Engineer: The target is translation initiation factor IF-1 from Gammaproteobacteria. The site mixes acidic loops with exposed aromatic and aliphatic side chains, so how does an antibody Fv cover the greasy parts while satisfying their polar neighbours?

The target sequence is MAKDDVIEFEGSVSETLPNTMFRVKLENGHEIIAHISGRMRKNYIRILTGDRVKVEMTPYDLTKGRITYRMK

The starting Fv is VH: EVQLVESGGGLVRPGRSLRLSCTVSGFTSNNKDVSWVRQAPGKGLEWISFIFIWGDEETKEYAASVKGRFTISRDDSKNIAYLQMNSLKTEDTAVYYCTRLSYTVTRNSFKSGMDVWGQGTTVTVSS VL: DIQMTQSPSSLSASVGDRVTITCRTSQDIYKFLAWYQQKPGKAPKLLIFDASTLQTGVPSRFSGSGSGTVFTLTISSLQPEDFAAYYCQQVLNLSKTFGQGTRLEIK

Analyst: Every structure and outcome here is inferred from a computer model's assessment of the interface, not measured. Numbering runs sequentially along each chain.

At the start, target Y60 lies against VH F50, F52 and L101 and VL L94 and K96. VL F32 and L92 meet target L62, VL Y30 meets target H30, and VH V105 and F110 cover target I7.

Engineer: Take VL F to V at position 32, in CDR-L1, and VL K to S at position 96, in CDR-L3.

Analyst: Predicted binding is about unchanged, so the start remains the working design. Valine still reaches target L62. Serine gives up lysine's contact with target Y60, including a backbone hydrogen bond, while VH R107 gains target E27, which may compensate.

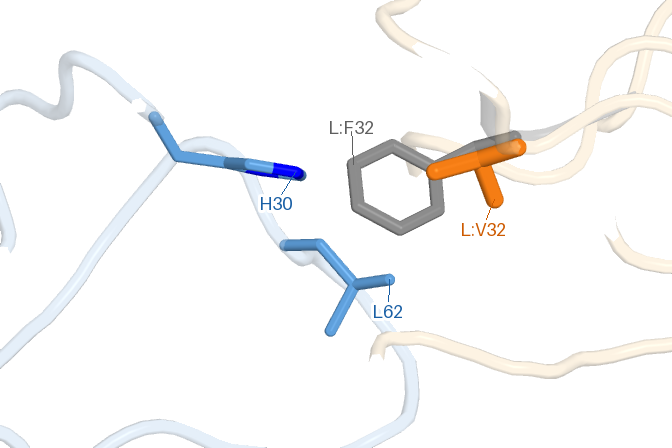
VL F to V at position 32 near target H30 and L62, the old binder overlaid on the new pose, with the old side chain gray, the new orange and target residues blue. Only one of the repeated predictions is pictured each time, with dashes for its possible hydrogen bonds; the description keeps to bonds found in a majority of the models.

Engineer: What about VL Y to S at position 30, in CDR-L1, with VL L to V at position 92, in CDR-L3?

Analyst: That is predicted to bind worse. Tyrosine hydrogen-bonds to target H30, and leucine rests on target L62 and T63. Shorter side chains may fall short, but the variant has no reliable pose to check.

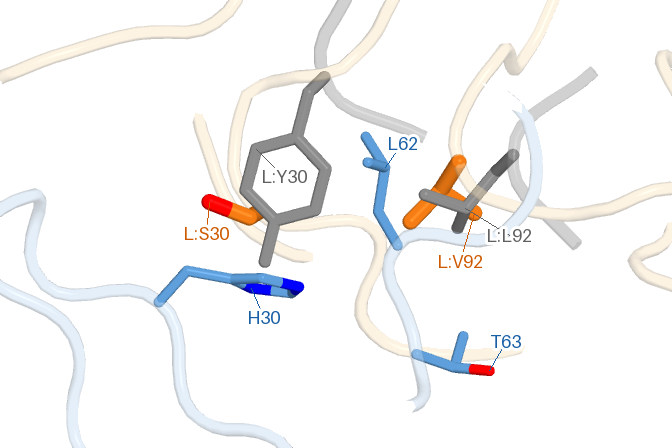
VL Y to S at position 30 and L to V at position 92, with target H30, L62 and T63.

Engineer: And VH S to L at position 112, in CDR-H3, with VL N to L at position 93, in CDR-L3?

Analyst: The prediction hardly moves, and neither is kept. The original residues only graze the target, whereas VH L112 reaches target L62 and VL L93 reaches T63. More hydrophobic contact brings no evident gain here.

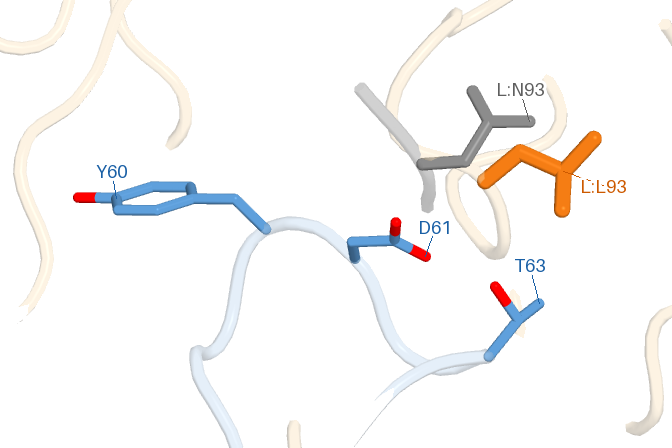
VL N to L at position 93, with target Y60, D61 and T63.

Engineer: Suppose VH goes F to I at position 52, in CDR-H2, and VL goes K to I at position 96.

Analyst: The result is a poorer predicted binder, with no dependable pose. Both original residues touch target Y60, so removing a ring and a hydrogen-bond donor together may leave it poorly supported.

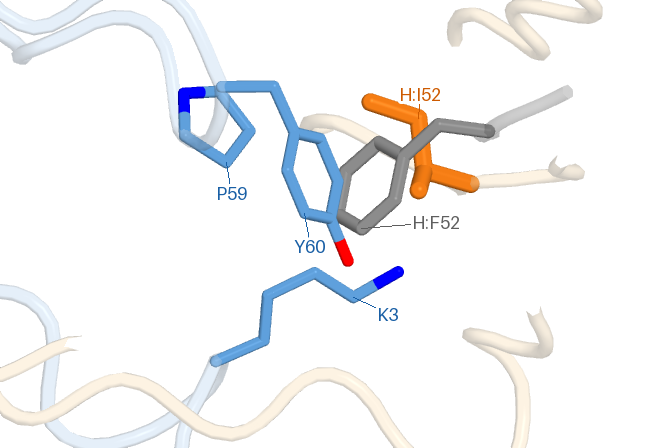
VH F to I at position 52, with target K3, P59 and Y60.

Engineer: How about VH F to L at position 52 and VL L to R at position 92?

Analyst: This is also predicted to bind worse. The ring against target Y60 goes, and a charge replaces the leucine beside hydrophobic target L62. Either could be responsible, and the pose is too uncertain to say.

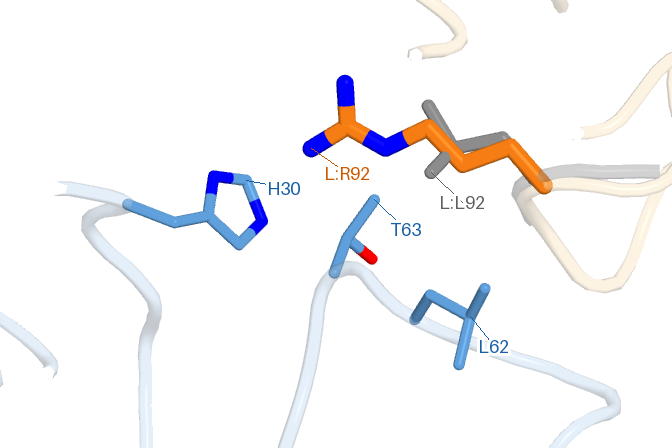
VL L to R at position 92, overlaid on the earlier pose, with target H30, L62 and T63.

Engineer: What of VL F to W at position 32 and VL K to Y at position 96?

Analyst: The pair is predicted to bind worse and is dropped. Bulkier rings might crowd target L62 and Y60, which the original residues touch, though no trustworthy pose confirms that.

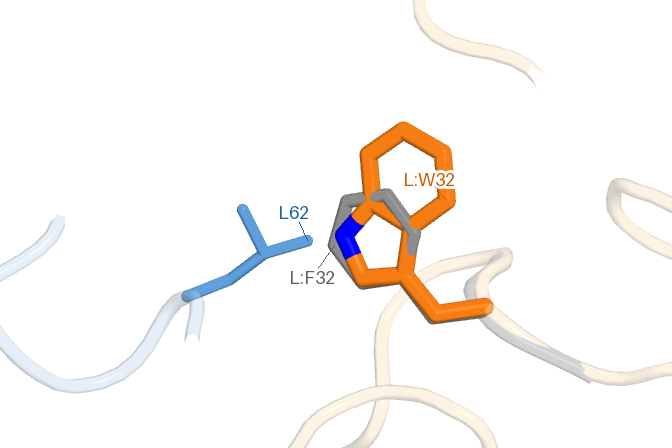
VL F to W at position 32, overlaid on the earlier pose, with target L62.

Engineer: Consider F to Y at position 52 of VH and at position 32 of VL.

Analyst: This is predicted to bind far better and becomes the working design. VH Y52 stays on target Y60, while VL Y32 keeps target L62 and adds H30. VH F110 also gains target T58 and P59. Tyrosine preserves the ring and adds a hydroxyl, plausibly suiting a partly polar surface, but the replacements share the credit.

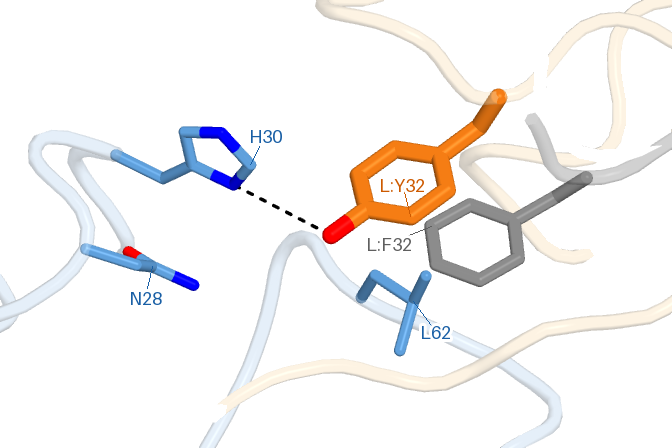
VL F to Y at position 32, with target N28, H30 and L62.

Engineer: Within VH CDR-H3, what about V to I at position 105 and F to M at position 110?

Analyst: Predicted binding stays level, so neither is adopted. Isoleucine covers target I7 as valine does. Methionine retains target I7, P59 and L62 but loses M57 and T58, suggesting that position 110 needs no ring.

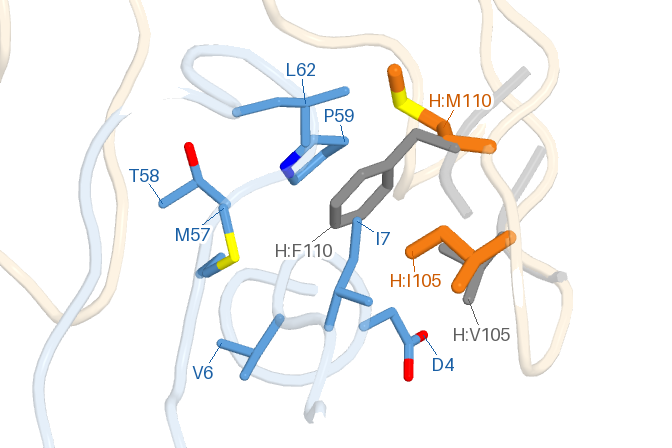
VH V to I at position 105 and F to M at position 110, with target I7, M57, T58, P59 and L62.

Engineer: Take VH G to D at position 55, in CDR-H2, and VL Y to F at position 32.

Analyst: That makes a poorer predicted binder. Aspartate forms a salt bridge with target K3 where glycine has no lasting contact, and phenylalanine keeps target H30 and L62. However, the pose moves, and VH Y103 loses its hydrogen bond to target D5 while VH F110 leaves I7. Those losses may outweigh the salt bridge.

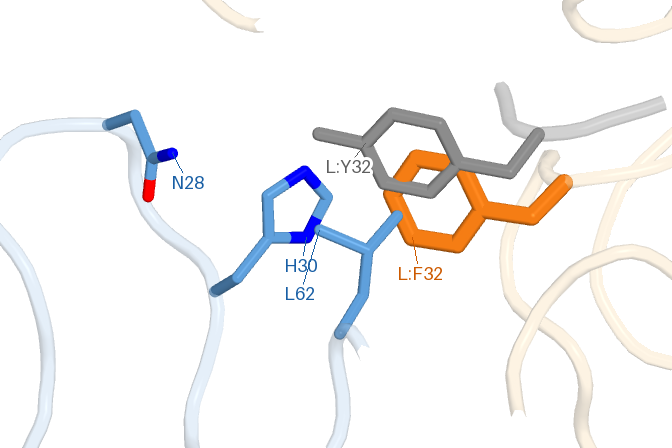
VL Y to F at position 32, with target N28, H30 and L62.

Engineer: What happens with VH W to Y at position 54, in CDR-H2, and VH F to V at position 110?

Analyst: The design is predicted to bind better, and both are carried forward. Tyrosine keeps target V6 and trades contact with M57 and T58 for a hydrogen bond to E56. Valine covers only target P59 and L62. Smaller side chains may seat more easily, though their effects are not separated.

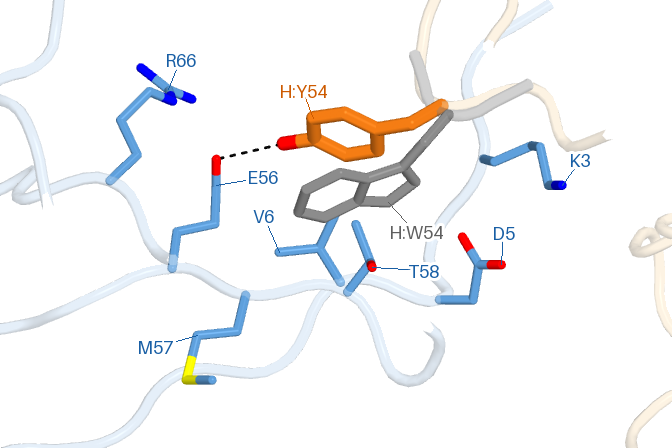
VH W to Y at position 54, with target V6, E56, M57 and T58.

Engineer: And in VL, Y to S at position 30 with Y to R at position 32?

Analyst: This is predicted to bind far worse. Serine hydrogen-bonds to target H30 but loses tyrosine's packing there and its bond to the E31 backbone. Arginine keeps target L62 but abandons H30. The pose shifts, and VL L92 comes off L62. The rings together appear to brace this edge.

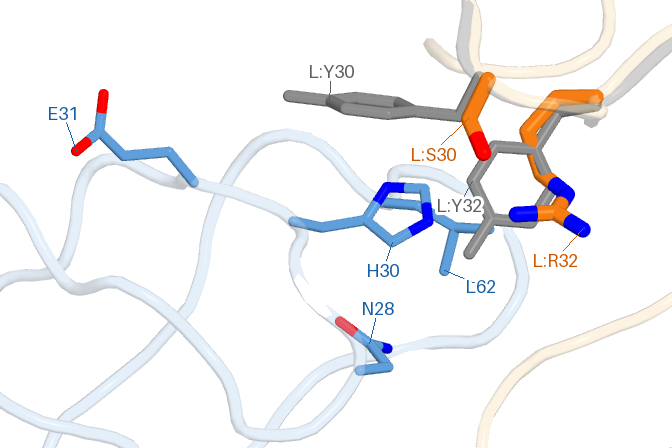
VL Y to S at position 30 and Y to R at position 32, with target H30, E31 and L62.

Engineer: Suppose VL Y to F at position 32 comes with VH F to G at position 50, in CDR-H2.

Analyst: There is no clear predicted change, and the working design stands. VL F32 loses the hydrogen bond to target H30 but still lies against H30 and L62. Glycine leaves target Y60. Neither the hydroxyl nor the VH ring looks essential here.

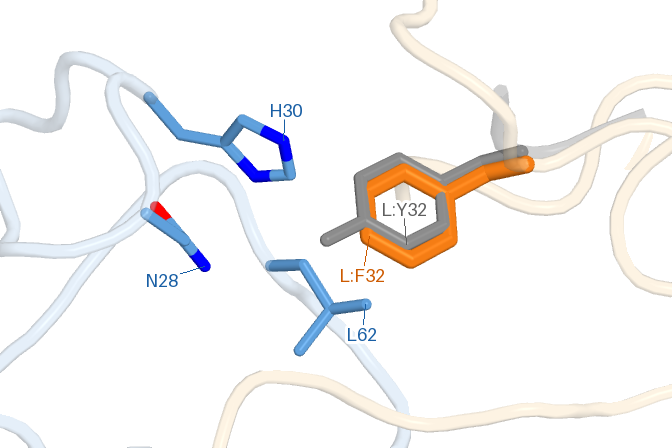
VL Y to F at position 32, with target N28, H30 and L62.

Engineer: In VH CDR-H2, what about I to M at position 53 and Y to F at position 54?

Analyst: It is a comparable predicted binder, and is not kept. Position 53 loses a backbone hydrogen bond to target K3. Phenylalanine loses the bond to target E56 but touches V6 and T58. New bonds from VH Y103 to the target backbone at D4 and D5 may offset this.

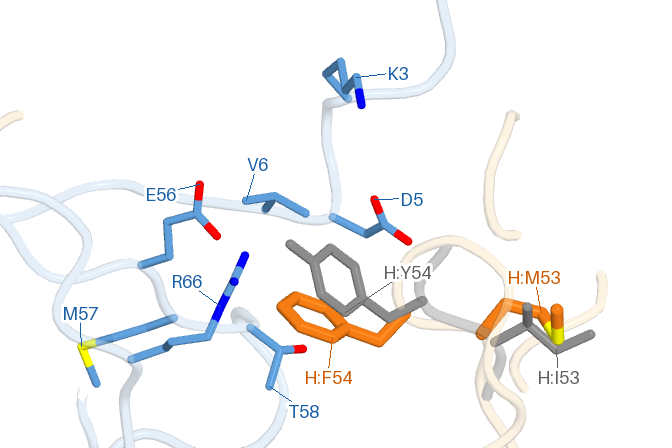
VH I to M at position 53 and Y to F at position 54, with target K3, D5, V6, E56 and T58.

Engineer: How about VH Y to E at position 52 and VH S to P at position 109, in CDR-H3?

Analyst: Predicted binding is much the same, so the working design stays. Glutamate keeps contact with target Y60 and hydrogen-bonds to it, but sits near the like-charged D5. Proline reaches target L62, whereas serine only brushes F9. The pose shifts and VH D33 leaves Y60, so gains and losses may cancel.

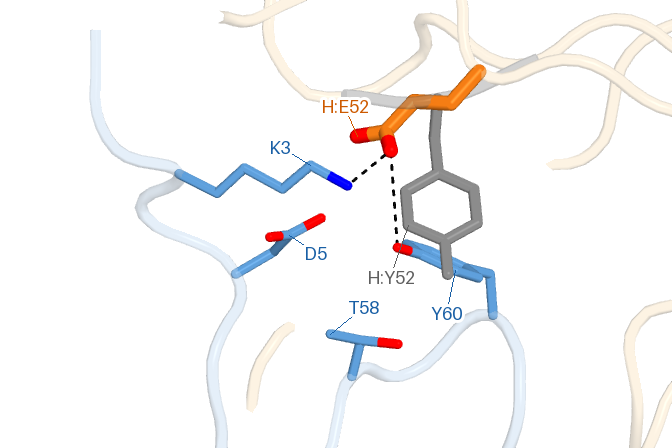
VH Y to E at position 52, with target D5, T58 and Y60.

Engineer: In VL CDR-L3, take N to S at position 93 and L to I at position 94.

Analyst: This is a better predicted binder and becomes the working design. Serine, like asparagine, only skims the target. Isoleucine keeps target D61 but leaves Y60. These local contacts do not explain the gain, though a new salt bridge from VH K32 to target D4 may contribute.

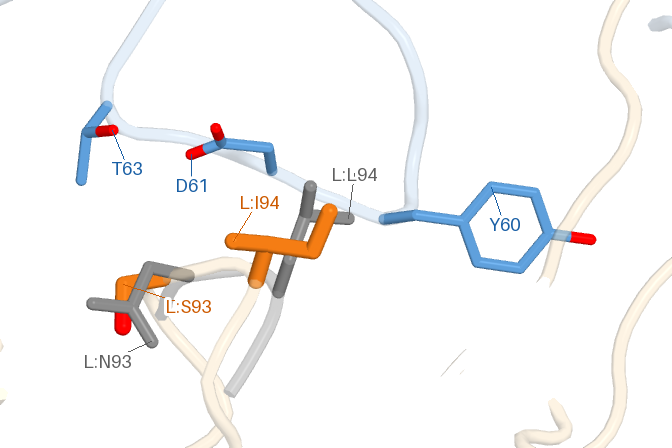
VL N to S at position 93 and L to I at position 94, with target Y60, D61 and T63.

Engineer: What of VH G to P at position 55 and VH L to A at position 101, in CDR-H3?

Analyst: Together they are predicted to bind worse. Proline loses glycine's faint contact with target D4, and alanine cannot reach Y60 as leucine does. The VH K32 salt bridge and the VH D33 hydrogen bond to Y60 also disappear. A stiffened loop or a gap beside Y60 could be the cause.

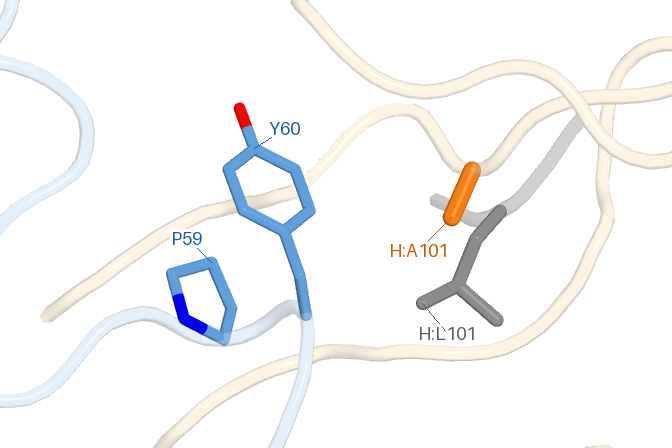
VH L to A at position 101, with target P59 and Y60.

Engineer: And VH S to M at position 29, in CDR-H1, with VL I to T at position 94?

Analyst: That gives a poorer predicted binder. Position 29 makes no lasting contact either way, and threonine still touches target D61. Yet VH K32 again loses target D4 and VH D33 loses its bond to Y60, suggesting an indirect effect.

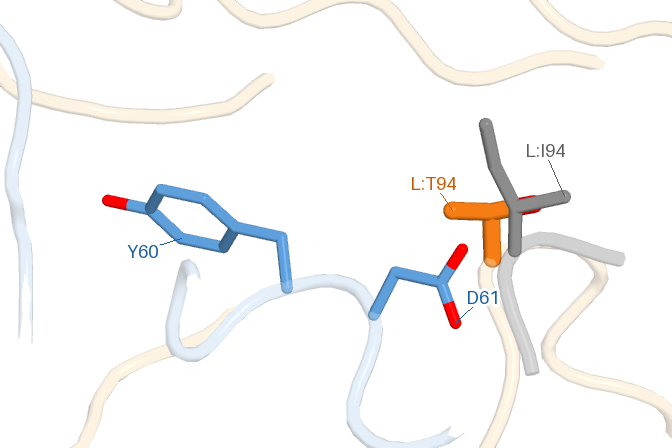
VL I to T at position 94, with target Y60 and D61.

Engineer: What about VH V to I at position 105 and VL K to R at position 96?

Analyst: These are predicted to bind worse and are not kept. Isoleucine retains target I7 and adds D5, while arginine preserves lysine's bond to the Y60 backbone. The contacts offer no explanation. The isoleucine is tolerated in an earlier step, which casts suspicion on arginine, but the background differs.

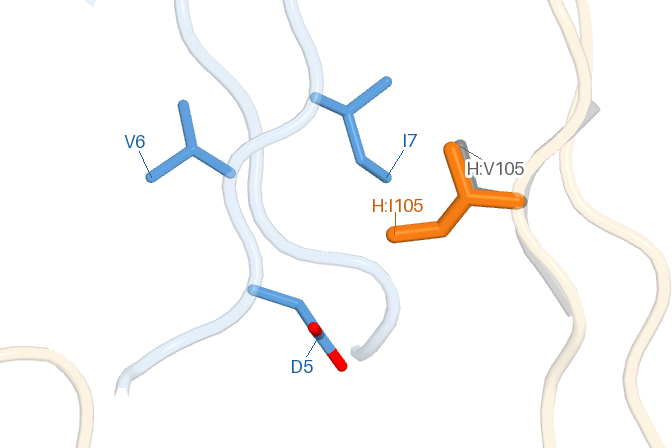
VH V to I at position 105, with target D5, V6 and I7.

Engineer: Which design is best overall?

Analyst: The one carrying VH Y52, Y54 and V110 with VL Y32, S93 and I94. It is predicted to bind far better than the start, with moderate confidence in the interface.

Its sequence is VH: EVQLVESGGGLVRPGRSLRLSCTVSGFTSNNKDVSWVRQAPGKGLEWISFIYIYGDEETKEYAASVKGRFTISRDDSKNIAYLQMNSLKTEDTAVYYCTRLSYTVTRNSVKSGMDVWGQGTTVTVSS VL: DIQMTQSPSSLSASVGDRVTITCRTSQDIYKYLAWYQQKPGKAPKLLIFDASTLQTGVPSRFSGSGSGTVFTLTISSLQPEDFAAYYCQQVLSISKTFGQGTRLEIK

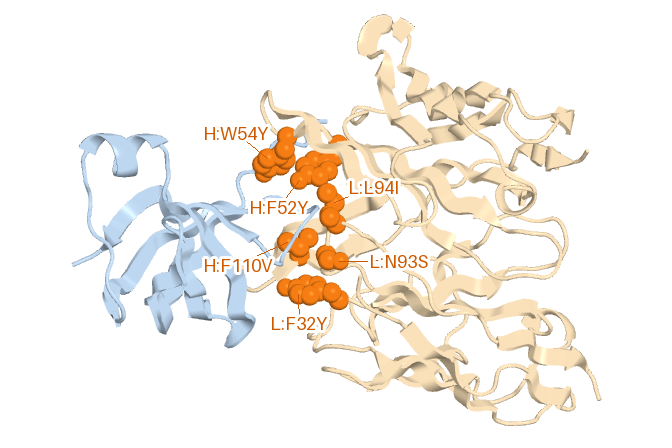
The whole final complex, target pale blue and binder pale orange, with side chains that differ from the start as orange spheres.

Engineer: So what does this target want from a binder?

Analyst: The predictions favor surrounding target Y60, here with rings at VH 50, 52 and 103, leucine at VH 101, and hydrogen bonds from VH D33 and VL K96. Some of these can be traded, since variants lacking VH F50, VH Y52 or VL K96 hold level.

At target H30 and L62, they favor VL Y30, tyrosine or phenylalanine at VL 32, and VL L92, whose backbone also bonds to L62. Modest hydrophobic side chains suit VH 105 against target I7, VH 110 against P59 and L62, and VL 94 against D61. VH Y54 ends up on target T58, and VH K32 pairs with acidic D4.

They disfavor combinations that strip the CDR-L1 rings, replace VL L92, put bulky residues at VL 96, displace glycine at VH 55 or shrink VH L101. Because the replacements come in pairs, these are warnings about combinations more than verdicts on single residues.